# Tuning a minibinder against a PEP-CTERM domain protein

The target was a PEP-CTERM sorting domain-containing protein from Gammaproteobacteria.

Target sequence: MKTRRTTTTLFCAGLFWLFGFSAQAATVAYEDVRFLEDYGWFTDPFQVSEAGTYTATLTDMQFPAPFLELAMTVTTSTQKLGLEEYSGFFDFEATPGTQYYLNVFYHADHIPELNQHLGLAGFDIRRVDGVDDVTAVPLPGAGLLMGSALVAFAGISRRKRLPA

The site was a surface of β-strands bearing aromatic, polar and acidic side chains, bordered by a loop running from T76 to K80. The binder was a helical miniprotein of 91 residues.

Starting binder sequence: NNKKFYKEILKDFLIDMVTVLAQEGGIDKTEEEIEEIVDEMIEELDEVKEEGELTEENLKDIVEDFFETYLGDPSEQLWVVVSNIEFILKR

Predicted complex (target, then binder):
């Protein structure tokens, strides 16, 4: 008689799906991967939905070459919360309602085969201790959007630039 | 060479930031006035850098003094500006 509780199996699978996705989505405050040309700077404002310790990660993807200069800070209007260069990470405390800024400076290297200065960098800010409040944070929408843009951009670049 | 390159980047960055901060502060500055402020900032930053005295605290003090002089109270975005100048000047 109990062999007909296949709905219980589906319920457990569905429950795992919900918990897994919710936990992952609740941790990301900022995520971007982009090609950067020549030199420049940008600042992106962000806020967090949960108080806690966050890790900011800078990644020099070294594709098509390492950056000549690549640096990231996280700041408020009154504080510098951390600094990283090229590849690395730092932790900082964040609270909802506070305005934070991701600040980036870059100088991409010359790629002889392309006659272009180009590099690929990743920027990630996520909560490291966050599981206390599993909220219905928008699951993969932001990650899916960024992933889709990344794939399209990287796909175009790789087809035209890789064989060197 | 790299020093000339980063000095030109510094001017472009400071013009952008002073323009934004003046607008946010409701302070009327012409493009010429902004460029003159930036030229003064760069001249002082260059002097401190050439003396080998550029620290994060000195940089913050210089930027804060310019904001108080030309833009009113220190901006909410002081550390945004300082962090970018620090990257540019220490490279």

All structures and binding outcomes here came from computational models, and none was measured. Each variant was built on the best design so far, called the reference, and compared with it. The starting design, which the model could not place reliably on the target, was the first reference.

## Helices 1 and 3 and the binder's loops

With E56Q in helix 3 and R91Y at the C-terminus, predicted engagement with the target faded. Both substitutions removed a charge, but neither design had a dependable pose, so contacts could not explain the result. The reference was unchanged.

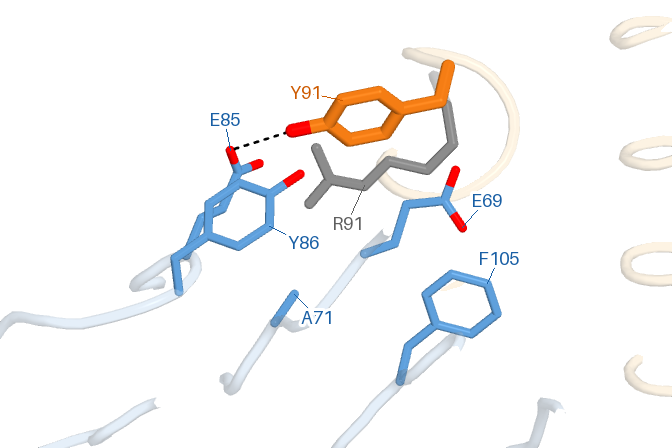
R91Y near target E69, E85 and F105, with the old side chain in gray, the new one in orange and target residues in blue. Each close-up shows one of several predicted models, with close polar atoms joined by dashes; some don't hold up in repeat predictions, and the text doesn't count them.

The variant combining I9V and Q77Y was predicted to enhance affinity and became the reference. A well-defined pose now appeared. V9, in helix 1, lay against target Y39 and F105, while Y77, in the loop before helix 4, rested on target Y101. Nonpolar surfaces pair well with such aromatic rings, although neither substitution could be credited alone.

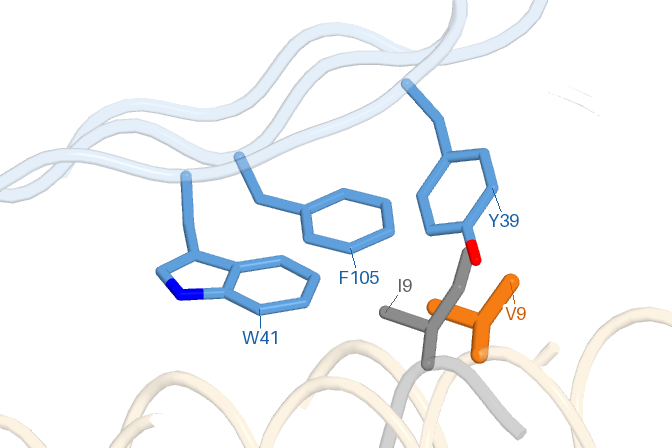
I9V beside target Y39, W41 and F105.

Adding E56L to the binder was expected to weaken binding, and it was discarded. E56 had formed a salt bridge with target K80. Leucine cannot pair with a lysine's charge, which may have contributed, but the whole pose became uncertain.

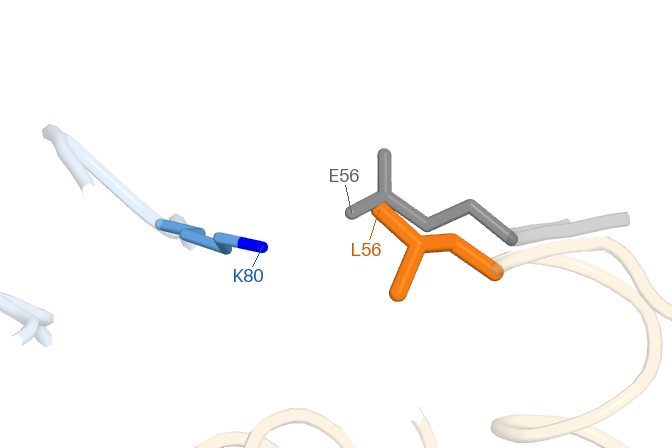
E56L beside target K80.

## Helix 1 and the strand face

Taken alone, Y6K was predicted to bind less tightly than the reference and was dropped. Y6, in helix 1, had packed against target E69. The lysine only grazed that residue, and the binder shifted. Despite its complementary charge, a flexible lysine apparently made a poor replacement for the broad ring.

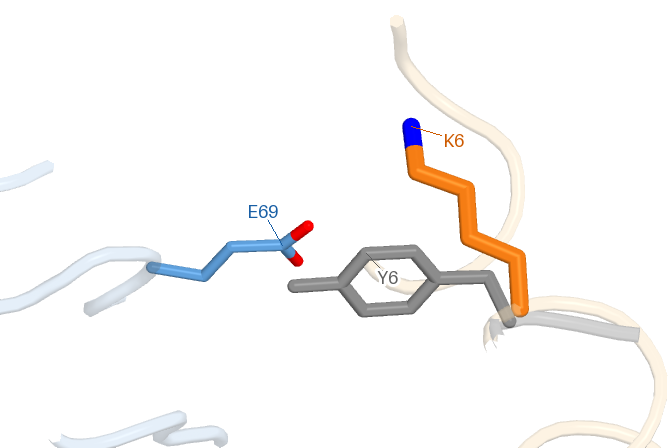
Y6K near target E69, with the old binder superimposed on the new pose.

For F13S together with F87W, the model expected binding to fall sharply, and the pair was rejected. F13, in helix 1, had leaned on target W41, while F87, in helix 4, had covered target E69, A71, E85 and F105. The variant had no reliable pose. Losing one ring or enlarging the other could have been responsible.

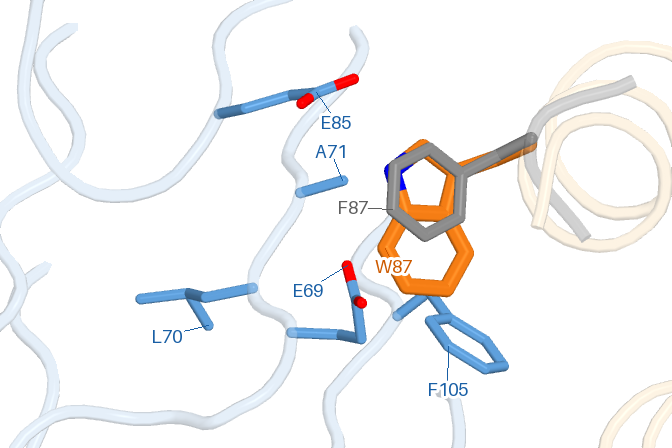
F87W near target E69, A71, E85 and F105, with the variant superimposed on the earlier design's pose.

With M17A, predicted engagement intensified greatly, making this variant the reference. Neither methionine nor alanine at this helix 1 position touched the target consistently, so contacts did not explain the gain. Alanine favors helices and takes little room, and it may have helped the binder's own fold.

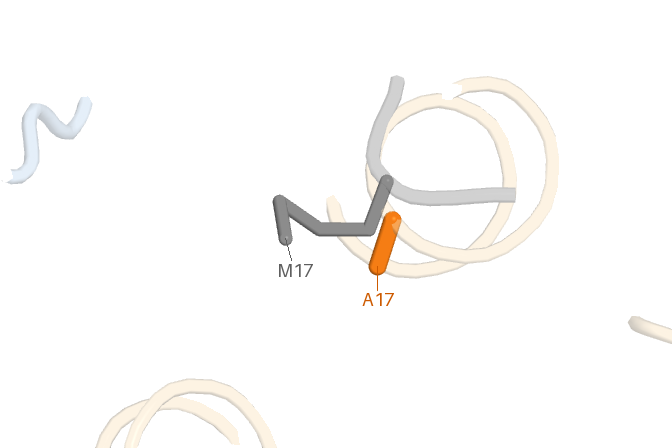
M17A, with no target residue close enough to be drawn.

Y77H was predicted to lower affinity substantially and was not kept. Histidine still met target Y101, as tyrosine had, but binder V80 lost its packing against target T43 and Y101. The smaller, more polar ring may have supported this region less well, with the cost showing up at a neighbor.

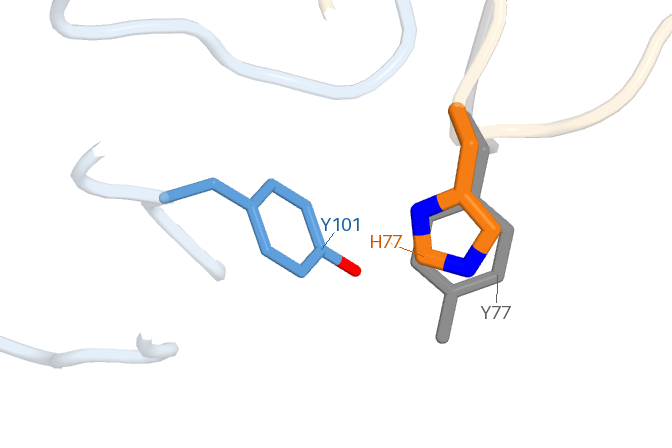
Y77H beside target Y101.

Adding D12E was expected to tighten binding, and it was carried forward. Aspartate at this helix 1 position had hydrogen-bonded to target Y39. Glutamate kept that bond and also packed against the tyrosine, suggesting that its extra methylene supplied useful contact while preserving the polar pairing.

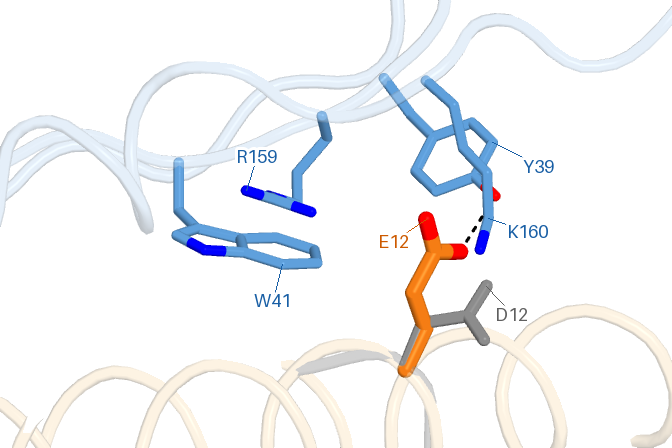
D12E near target Y39 and W41, with the old binder superimposed on the new pose.

## Around the target's T76–K80 loop

Together, E68I and W79M were predicted to bind more tightly and gave the next reference. Position 68, in helix 3, made no lasting target contact before or after. In helix 4, W79 had packed against target T75, T78, Q79 and K80 and hydrogen-bonded to the T78 backbone. M79 kept that packing, extended it to target S77, and traded the hydrogen bond for one between its own backbone and that of S77.

Binder K60 now packed on target T78 and bonded to its backbone, and binder E56 packed on target K80. Meanwhile, binder Y6 lost contact with target E69, and binder E76 with target Y101. Flexible methionine may have let the loop sit closer, though its effect was not separated from that of E68I.

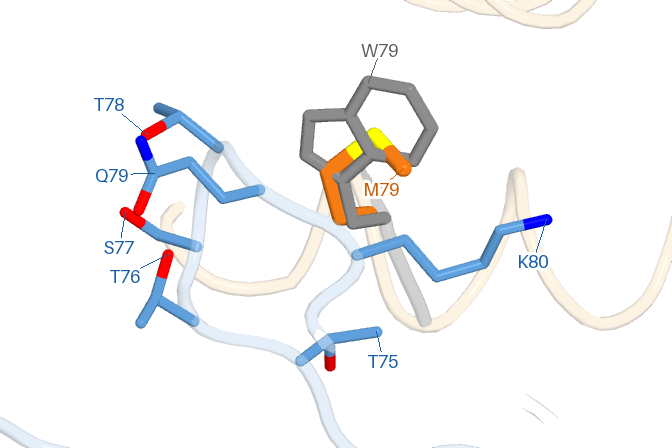
W79M against target residues T75 through K80.

For L54I, the model expected binding to hold about level, so the reference stayed. Neither of these similar side chains, in a binder loop, made persistent contact with the target.

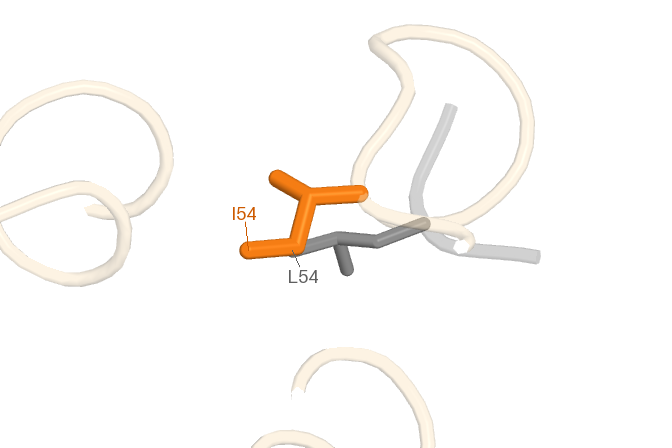
L54I, with no target residue close enough to be drawn.

With E56W, predicted engagement faded, and the substitution was set aside. Tryptophan still packed on target K80 but could not form the salt bridge. The pose moved, and binder K60 lost both its packing and its hydrogen bond at target T78. As with leucine, a hydrophobic residue seemed ill suited to this polar edge.

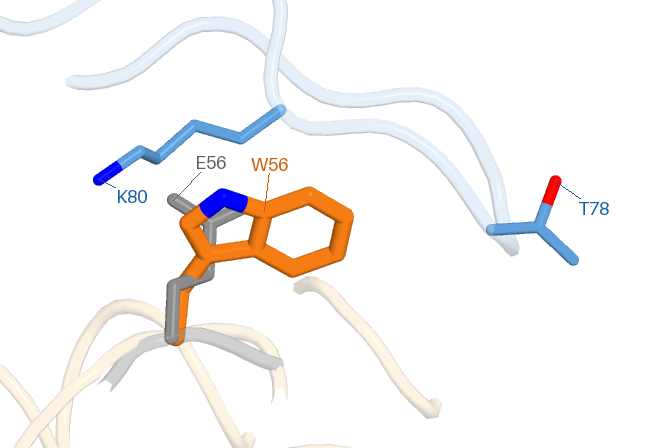
E56W near target T78 and K80, with the old binder superimposed on the new pose.

## Helix 4 and the strand face

The variant pairing E56Q with F87I was predicted to roughly preserve affinity and did not replace the reference. Q56 retained packing on target K80 without the salt bridge. I87 kept target A71 and F105, gave up E69 and E85, and reached L83. As the binder shifted, its Y6 met target E69 and H107, while its K60 stopped packing on target T78. The salt bridge was therefore dispensable in this combination, although gains and losses may have cancelled.

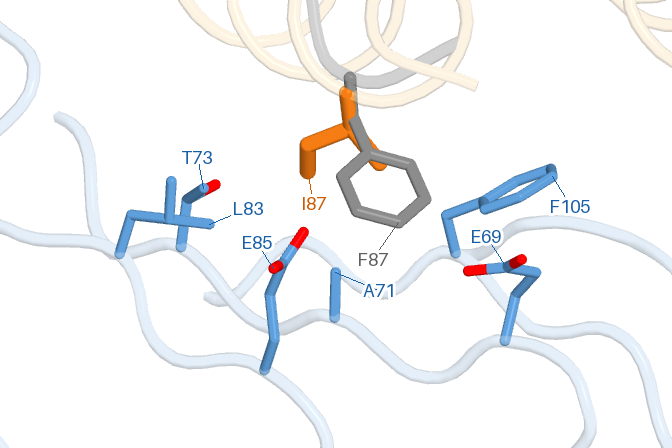
F87I among target E69, A71, T73, L83, E85 and F105.

Adding I88G was expected to make binding much weaker, and it was rejected. I88, in helix 4, had packed against target F105, whereas glycine made no sustained contact. The pose shifted and binder F87 lost target E85, though binder Y6 gained target E69 and H107. Glycine probably both uncovered the F105 ring and loosened the helix.

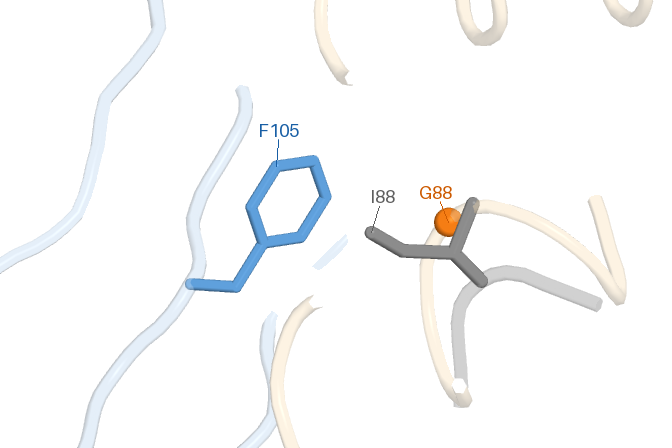
I88G beside target F105.

Taken alone, F87M was predicted to bind about as tightly as the reference, which was retained. Methionine kept target A71 and F105, exchanging E69 and E85 for M72, T73, N103 and V104. Binder Y6 gained target E69, and binder K60 lost its packing on target T78. Together with the isoleucine result, this suggested that hydrophobic coverage mattered more than an aromatic ring at position 87.

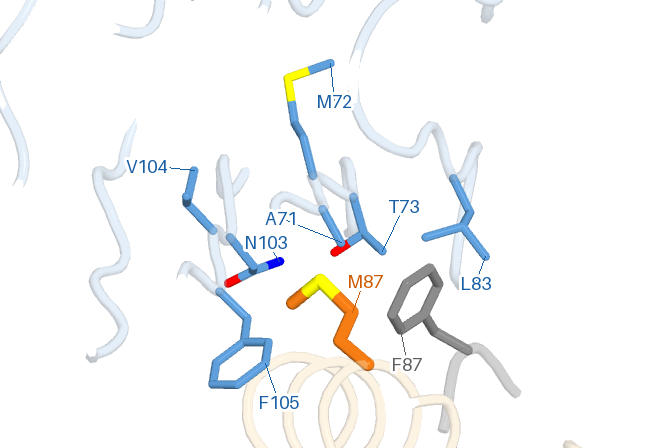
F87M among target A71, M72, T73, N103, V104 and F105.

For V80S, the model expected binding to rise, and the variant became the reference. Binder V80, in helix 4, had packed against target T43, Y101 and N103. Serine instead hydrogen-bonded to target T75 and N103, while binder E76 regained target Y101 and binder Y77 reached target T43. A small hydroxyl-bearing side chain seemed to suit this polar spot and leave room for its neighbors.

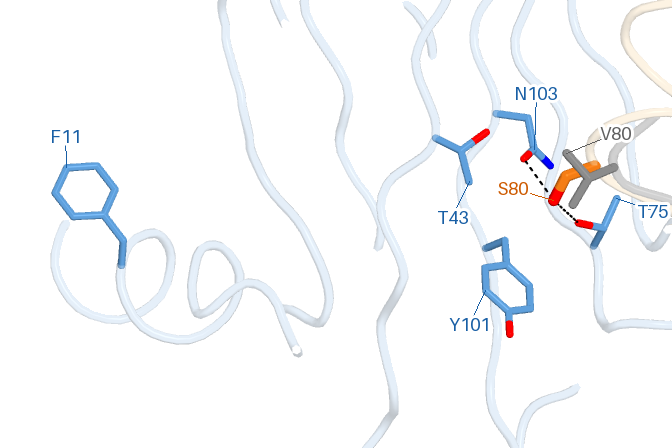
V80S among target T43, T75, Y101 and N103.

## The interface as a whole

The best design carried I9V, D12E, M17A, E68I, Q77Y, W79M and V80S. It had a confidently modelled interface and was predicted to bind far better than the starting design.

Final binder sequence: NNKKFYKEVLKEFLIDAVTVLAQEGGIDKTEEEIEEIVDEMIEELDEVKEEGELTEENLKDIVEDFFITYLGDPSEYLMSVVSNIEFILKR

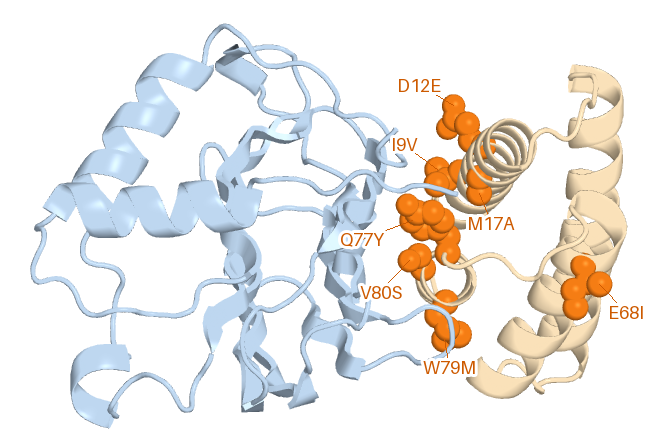
The final complex, with the target in pale blue, the binder in pale orange and side chains that differ from the start as orange spheres.

The predictions favored covering the target's aromatic residues. Binder F5, Y6, V9 and F13 lay over target Y39, W41, F105 and H107, with E12 and D16 adding hydrogen bonds to target Y39 and W41. Binder positions 87 and 88 also covered F105, with phenylalanine or methionine, and perhaps isoleucine, serving at 87. Tyrosine at 77 suited target Y101, and alanine was preferred at 17, away from direct contact.

Polar parts of the site favored polar partners. Binder S80 bonded to target T75 and N103, and binder S83 to target T73. Along the target loop, the favored design placed flexible M79 beside K60, which bonded to the T78 backbone. Binder E56 and E86 paired with target K80, and binder R91 with target E69, although the value of each salt bridge was not established.

The predictions argued against leucine or tryptophan at binder position 56, lysine at 6, histidine at 77, glycine at 88, and the combination of F13S with F87W.